Substitutions at the interface between a nanobody and CorA

A helical methionine, together with two loop tyrosines, offers a hydrophobic patch on CorA, a magnesium and cobalt transport protein from the Terrabacteria group. That patch is part of the site covered by the nanobody (VHH) examined here. Every structure and every effect on binding described below comes from computation, not experiment.

The target, possibly a single domain of the protein: MFLEKQLGNGCTWINLDLDKLKKLEDLSEIYGLDKETIEYALDRNERAHMDYHRENWTVTFIYNVLNLKKDKAYYEAFPMTFIVEHRRLITISNTKNAYVIEQMTRYLDSHDTLSIYKFLFASLEIISNAYYPVIEQMDKSKDEVNGLLRQRTTKKNLFALSDLETGMVYLTAVAKQNRMLLEHIQGHALYRSFNEVERAV

The starting nanobody: QVQLVESGGGLVRTGGSLRLSCAASGSGVTILTTKWYRQAPGLQREWIATIFGFATPVYASSVEGRFTGSRENEETVYLYLNNLEPEDTAVYYCEVTTNTALGSYWGQGTQVTVSS

Predicted structure:
């Protein structure tokens, strides 16, 4: 979904849905993204990490979003790219991340004026918070299936337990990677660079 | 706020089939786990199935092999009741957990009646 919203103070949020782009060249030609940034955003195997470009006052990073569309035995996560510029926040998403875009929009609509920094961290919190209910339910479900196994051991109950354990390990690892990036952003020179971008206004 | 609606009950002959539906509505709601229960008049409520969004479903022995649960999409779970017998006559309930709130939600129930 293409989306453009005002944050206030001359700052905007632009969301670009990769599944709905007609041409990848539009990323560079219309939105001014350089080749390295586009390659970064298209790499579906990227772990949560960031690049900082002080000379351009641009920060690019990947944050992994839980895919709530479930057609497998366990949930999976997909990367979402954040590009922070002087007056723009650009998010590059796909159809599986659409619920995040909806929640970010709702957050923005419920607030008067937001700095790019505040909106960015609220958005990362939205993404991170989606993991906890799922992981918690998987853990509770594991306990319930273990209870069933004590009463009666069946192949289906053993498969269910295996699925739950495998899924929990995967999602916990992804959520931890995201949290480590969030803490890094909050505690390091990148945080100072966001403040410098805001002050340049 | 999550609202939960069960549907699909009715009157069916022995050996017949029904599809029960458990649907959640609310902004950004995704069903994580659906548990199905049933309660015949004068009896205690009986757990019959749990459908996960992330694992193979599990069933009570009384319905195993005859009932099949599946997640249709983020907001809807089905329970297929096959080869129904008169002793399957009950009010069927779903209990769901979601990504948007702590705790669980219950529906009002849907009546299944199996005639000889």
């Amino acid at each position: 979904m293409f989306l453009e919203k005002q944050l206030g103070n001359g700052c905007t949020w632009i969301n670009l849905d990769l599944d709905k782009l007609k041409k990848l060249e539009d990323l560079s030609e219309i939105y001014g993204l350089d080749k390295e940034t586009i390659e970064y955003a298209l790499d579906r195997n990227e772990r949560a990490h960031m690049d900082y470009h002080r000379e351009n006052w641009t920060v690019t990073f990947i944050y992994n979003v839980l895919n709530l569309k479930k057609d497998k035995a366990y949930y999976e996560a997909f990367p979402m790219t954040f590009i922070v510029e002087h007056r723009r926040l650009i998010t590059i998403s796909n159809t599986k991340n659409a619920y995040v875009i909806e929640q970010m929009t709702r957050y923005l609509d419920s607030h008067d004026t937001l700095s790019i920094y505040k909106f960015l961290f609220a958005s990362l919190e939205i993404i991170s918070n989606a993991y906890y209910p799922v992981i918690e339910q998987m853990d509770k479900s594991k306990d319930e299936v273990n209870g069933l196994l004590r009463q009666r051991t069946t192949k289906k109950n053993l498969f269910a337990l295996s699925d739950l354990e495998t899924g929990m390990v995967y999602l916990t690892a992804v959520a931890k990677q995201n949290r480590m990036l969030l803490e890094h952003i909050q505690g390091h020179a990148l945080y100072r660079s966001f403040n410098e971008v805001e002050r340049a206004v | 706020q999550v609202q939960l609606v069960e549907s699909g009950g009715g009157l069916v002959r022995t050996g017949g089939s029904l599809r029960l539906s458990c649907a959640a509505s609310g902004s950004g709601v995704t069903i994580l786990t659906t548990k199905w229960y049933r309660q015949a008049p004068g009896l205690q409520r009986e757990w019959i199935a749990t459908i996960f969004g992330f694992a193979t479903p599990v069933y009570a022995s009384s319905v195993e092999g005859r009932f099949t649960g599946s997640r249709e999409n983020e907001e809807t779970v089905y329970l297929y009741l096959n080869n129904l017998e008169p002793e399957d006559t009950a009010v069927y309930y779903c209990e769901v957990t979601t990504n948007t709130a702590l705790g669980s939600y219950w529906g009002q129930g849907t009546q299944v009646t199996v005639s000889s």

Numbering runs sequentially along each chain, not by an antibody scheme. In the starting model, the nanobody's Phe54 in CDR2 lies against that patch, CorA's Met138, Tyr74 and Tyr75, while CDR1, CDR3 and several framework residues supply further contacts. Each trial is compared with the baseline, meaning the best design so far.

The first trial is T56N, and this variant is predicted to bind far worse. Thr56 in CDR2 rests against the target's Phe159 and Ala160 and hydrogen-bonds to its Asp163 through both backbone and side chain. With asparagine, no reliable bound arrangement emerges. Asparagine can also form hydrogen bonds, so the loss probably reflects threonine's particular geometry, a hydroxyl and a methyl on one short branch.

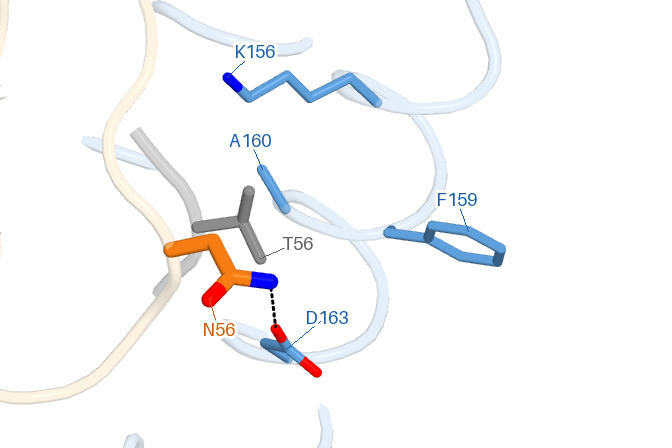
T56N near target Phe159, Ala160 and Asp163, with the old side chain gray, the new one orange and target residues blue, as in all close-ups. Dashes in these pictures mark polar contacts in a single prediction; the description keeps to bonds found in a majority of the models.

L32S appears strongly detrimental to predicted binding. Leu32 in CDR1 covers Pro133, Val134 and Gln137 on a target helix, whereas the serine variant cannot be placed with confidence. A small hydroxyl side chain presumably leaves that largely nonpolar surface uncovered.

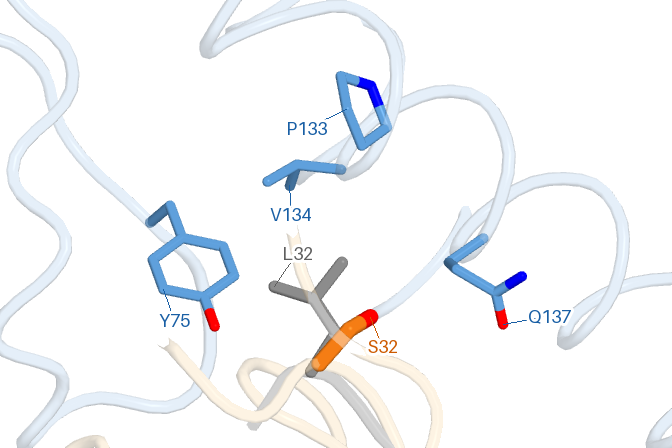
L32S overlaid on the baseline pose, near target Pro133, Val134 and Gln137.

The computed consequence of L32V with A55L is greatly weakened binding. Valine shortens the side chain that reaches the target's Pro133 and Val134, while leucine adds bulk where Ala55 in CDR2 meets CorA's Asp163 and Leu164. The docking becomes uncertain, and either lost reach or crowding could be responsible.

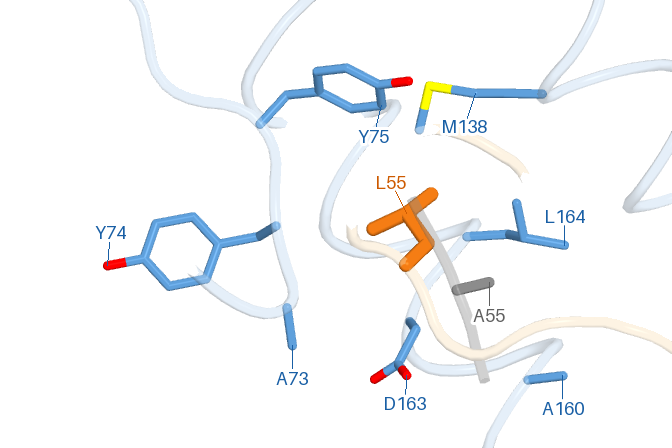
A55L near target Ala160, Asp163 and Leu164.

Once T33Q and V58L are introduced, the modelled interaction weakens sharply. Thr33 in CDR1 only grazes the target's Gln137 and Ser141, and Val58 in CDR2 sits against CorA's Leu148 and Asn157. Both replacements are longer and may not fit, but the variant yields no dependable complex in which to check.

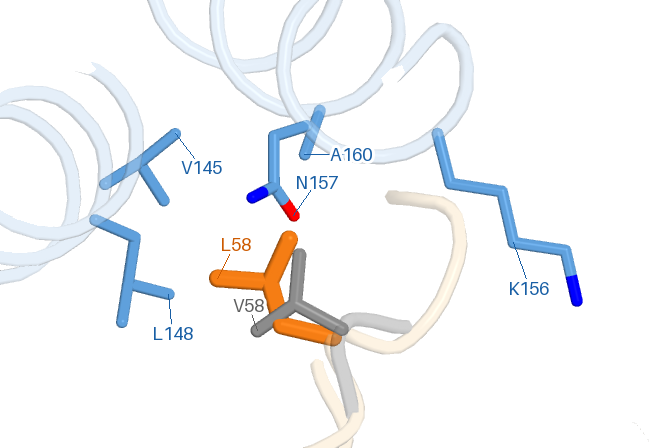
V58L overlaid on the baseline pose, near target Leu148 and Asn157.

For the variant carrying F54N and T56I, binding is predicted to be far worse. One substitution takes the aromatic ring off the target's methionine and tyrosines, and the other removes the hydroxyl that bonds to its Asp163. Either loss could explain why the nanobody no longer settles into a clear position.

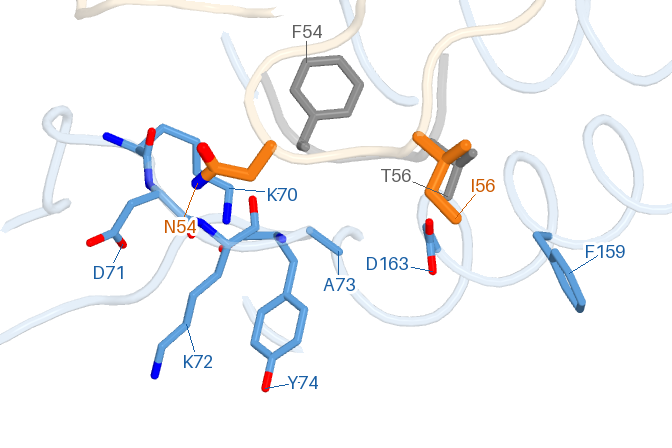
F54N and T56I overlaid on the baseline pose, near target Tyr74, Phe159 and Asp163.

A55M with N99I appears highly detrimental to computed binding. Methionine puts a long chain where alanine fits against the target's Asp163 and Leu164, and isoleucine replaces Asn99 of CDR3, which leans on CorA's Leu68. No trustworthy pose results. Crowding at position 55 is again plausible, though not separable from the other change.

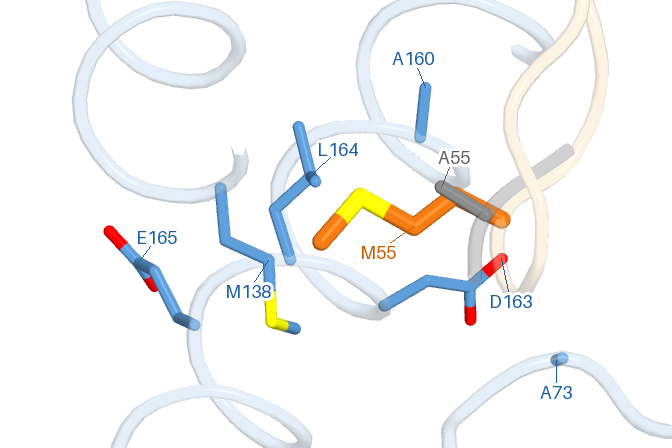
A55M overlaid on the baseline pose, near target Asp163 and Leu164.

The expected consequence of F52W with A55S is much weaker binding. Phe52 in CDR2 lies on the target's Ser141 and Val145, where tryptophan's larger ring may be hard to accommodate. Serine adds little bulk at position 55 but brings a polar group near CorA's Leu164. The resulting model is too uncertain to distinguish these explanations.

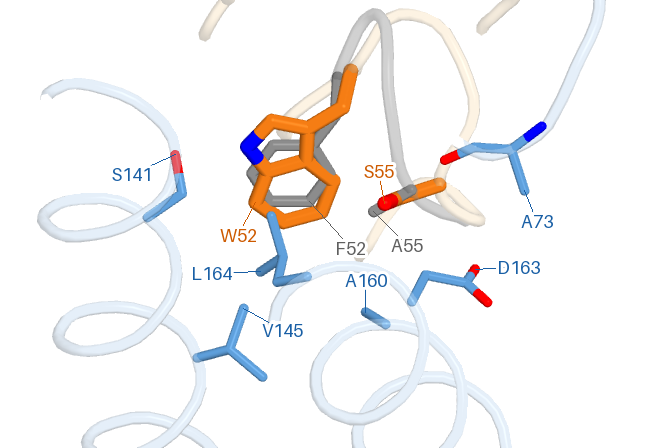
F52W and A55S overlaid on the baseline pose, near target Ser141, Val145 and Leu164.

With T30R introduced alone, the predicted interaction weakens severely. Thr30 in CDR1 touches Leu68 on a target loop, and the arginine variant has no well-defined placement. A long, charged side chain seems a poor replacement for a compact one beside that leucine.

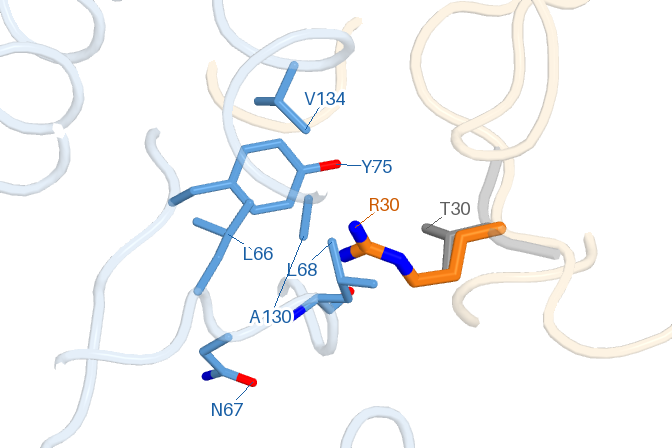
T30R overlaid on the baseline pose, near target Leu66, Asn67 and Leu68.

The variant combining T30D and G53P is modelled to bind far worse. Aspartate brings a charge to the target's Leu68, while proline restricts the CDR2 backbone at Gly53, which just skims CorA's Lys70 and Tyr75. Either might account for the failure to find a convincing complex.

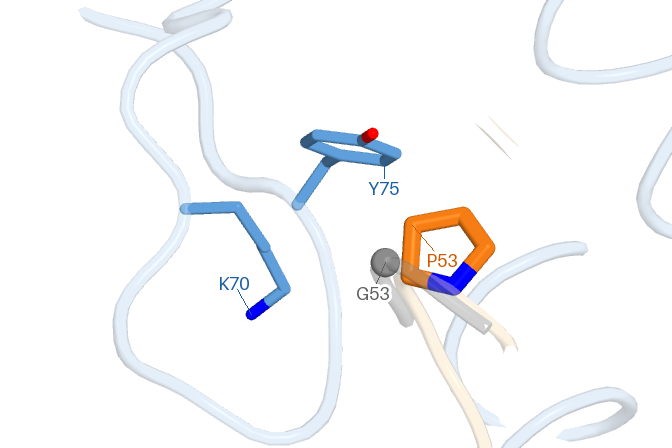
G53P overlaid on the baseline pose, near target Lys70 and Tyr75.

F54S with N99S appears very damaging to predicted binding. Serine can hardly reproduce the phenyl ring's coverage of the target's Tyr74, Tyr75 and Met138, and the second serine offers less to its Leu68. The bound orientation becomes unreliable, and the starting design remains the baseline.

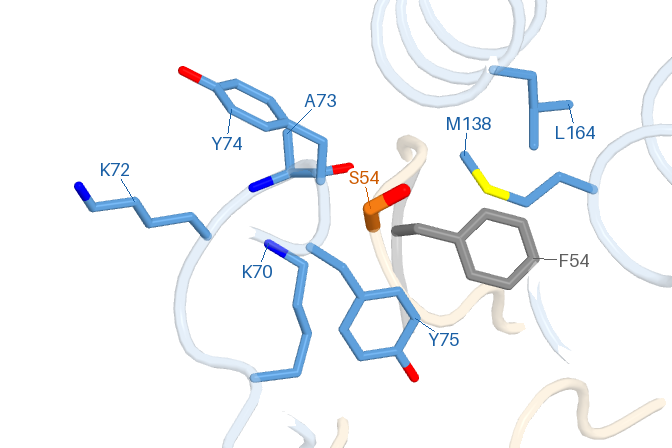
F54S overlaid on the baseline pose, near target Tyr74, Tyr75 and Met138.

The computed consequence of S27W with T33S is strengthened binding. In CDR1, Ser27 hydrogen-bonds to the target's Arg106; tryptophan trades that bond for packing against both Arg106 and Gln103, whose long side chains suit a broad ring. Ser33 settles against CorA's Gln137, which threonine only brushed, and the nanobody's Thr50 gains packing and a hydrogen bond with the target's Glu144. The credit cannot be divided, and both substitutions enter the baseline.

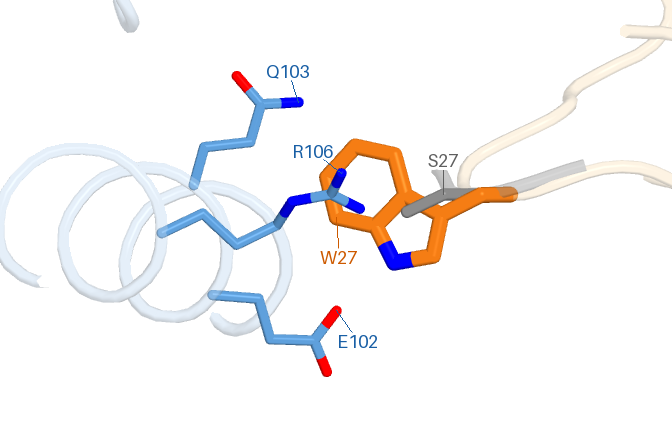
S27W near target Glu102, Gln103 and Arg106.

Once G53L is introduced, the modelled interaction strengthens. Glycine makes only a glancing contact with the target's Tyr75, whereas leucine reaches its Val134, which the neighbouring Phe54 of the nanobody now touches too. The enlarged hydrophobic cluster apparently outweighs two losses: Ala55's contact with CorA's Asp163, and a hydrogen bond from framework Glu74 to the backbone of CorA's Lys70. Leu53 is carried forward.

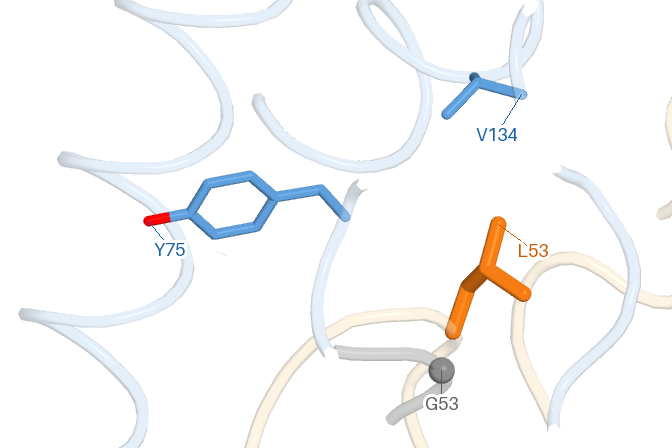
G53L near target Tyr75 and Val134.

For the W27I and T56G variant, predicted binding is far worse. Isoleucine lacks the flat surface that Trp27 lays on the target's Gln103 and Arg106. Thr56 contacts CorA's Phe159, Ala160 and Asp163 only lightly in this baseline, but glycine could also loosen CDR2. Without a credible pose, neither explanation can be excluded.

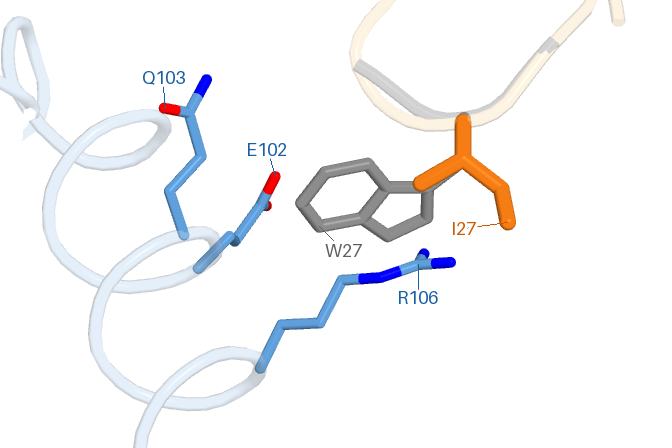
W27I overlaid on the baseline pose, near target Glu102, Gln103 and Arg106.

G28L with T98V appears beneficial to computed binding. Gly28 in CDR1 has no consistent contact, while leucine lies against Tyr99, Glu102 and Gln103 of the target, probably using the ring and the nonpolar stems of the other two. The nanobody's Ala55 regains CorA's Asp163, and its Glu74 picks up CorA's Leu68. Position 98 in CDR3 has no steady target contact before or after, so leucine is the more obvious contributor, though valine could help indirectly. Both join the baseline.

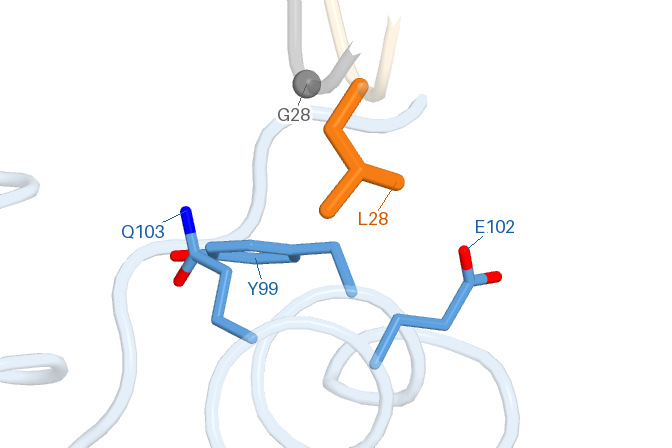
G28L near target Tyr99, Glu102 and Gln103.

The predicted consequence of L28R with N99G is greatly weakened binding. Arginine gives up leucine's packing and merely brushes the target's Gln103 and Arg106, where like charges may repel. Asn99 lightly touches CorA's Leu68 and Pro133, and glycine keeps only the latter contact. The nanobody's Trp27 also comes away from the target's Glu102 and Gln103, and its Ala55 from Asp163, suggesting a disturbance beyond the substituted positions.

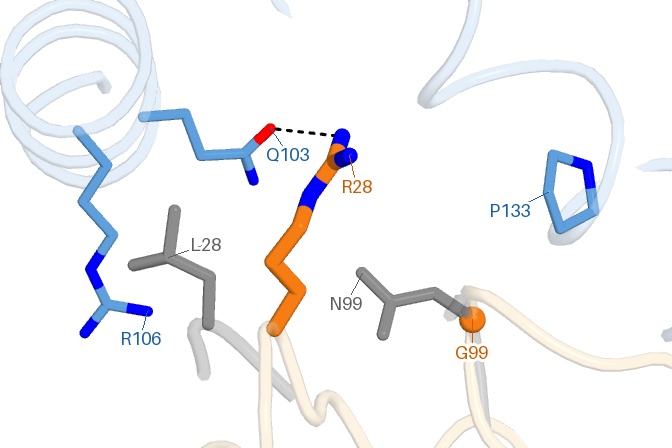
L28R and N99G, with the baseline overlaid on the variant's pose, near target Gln103, Arg106 and Pro133.

Once L32E and F54Y are introduced, the interaction is expected to weaken drastically. Glutamate places a charge where leucine covers the target's Pro133 and Val134. Tyrosine adds a hydroxyl to a ring now surrounded by CorA's Tyr74, Tyr75, Val134, Met138 and Leu171. Burying either polar group could be costly, and no secure docking is found.

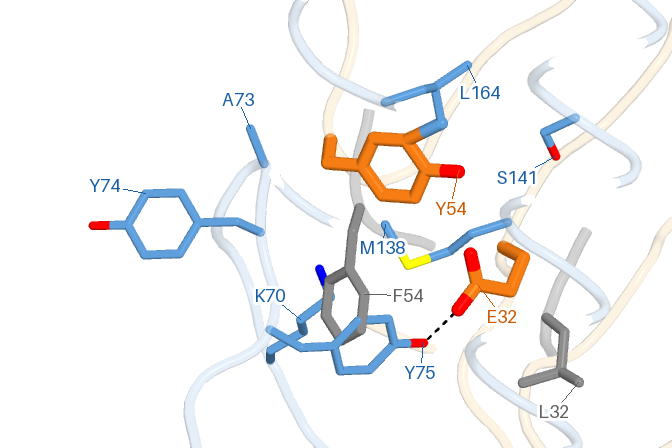
L32E and F54Y near target Tyr74, Tyr75, Met138 and Ser141.

The T30V and L32I variant is computed to bind far worse. These are conservative changes to the residues facing the target's Leu68 and its Pro133, Val134 and Gln137, yet the pose becomes indeterminate. The contacts do not explain so large an effect, though the missing hydroxyl or the shifted branch point may matter.

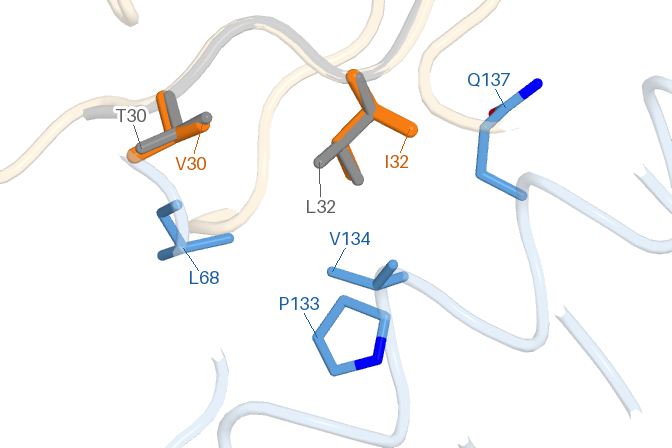
T30V and L32I overlaid on the baseline pose, near target Leu68, Pro133, Val134 and Gln137.

S33T with A55D appears severely detrimental to modelled binding. Threonine restores the starting residue where Ser33 meets the target's Gln137. Aspartate replaces a methyl group tucked against CorA's Ala160, Asp163 and Leu164. Repulsion between the two aspartates is a likely reason that no clear complex emerges, although the reversion may contribute.

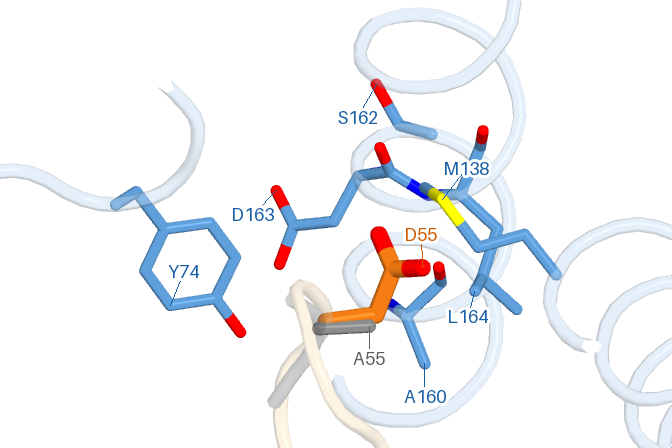
A55D overlaid on the baseline pose, near target Ala160, Asp163 and Leu164.

The best design overall carries S27W, G28L, T33S, G53L and T98V. Its interface is modelled with confidence, and it is predicted to bind far better than the starting nanobody.

Its sequence: QVQLVESGGGLVRTGGSLRLSCAASGWLVTILSTKWYRQAPGLQREWIATIFLFATPVYASSVEGRFTGSRENEETVYLYLNNLEPEDTAVYYCEVTVNTALGSYWGQGTQVTVSS

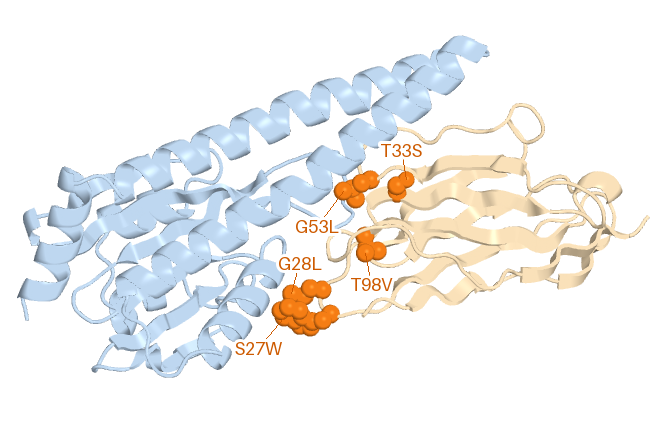
The whole final complex, with CorA pale blue, the nanobody pale orange and side chains that differ from the start as orange spheres.

The predictions favor a binder that preserves a hydrophobic core and extends packing from positions with little or no side chain. That core is Leu32, Leu53 and Phe54, which converge on the target's Val134, with the phenylalanine also covering CorA's Met138, Tyr74 and Tyr75. In CDR1, a broad aromatic at 27 and a leucine at 28 suit the target helix from Tyr99 to Arg106, and a small serine at 33 suits its Gln137, although each arrived with a second substitution.

Elsewhere the models prefer compact residues: Thr30 against the target's Leu68, and Ala55 and Thr56 around its Asp163. The nanobody's Phe52 and Val58 supply further packing, while its Thr50, Thr97 and Glu64 make polar links to CorA's Glu144, Gln137 and Arg152, respectively. The clearest things to avoid, each tested alone, are arginine at 30, serine at 32 and asparagine at 56. The paired trials also argue, less directly, against charge at 28, any replacement of Leu32 or Phe54, and added bulk or polarity at 55.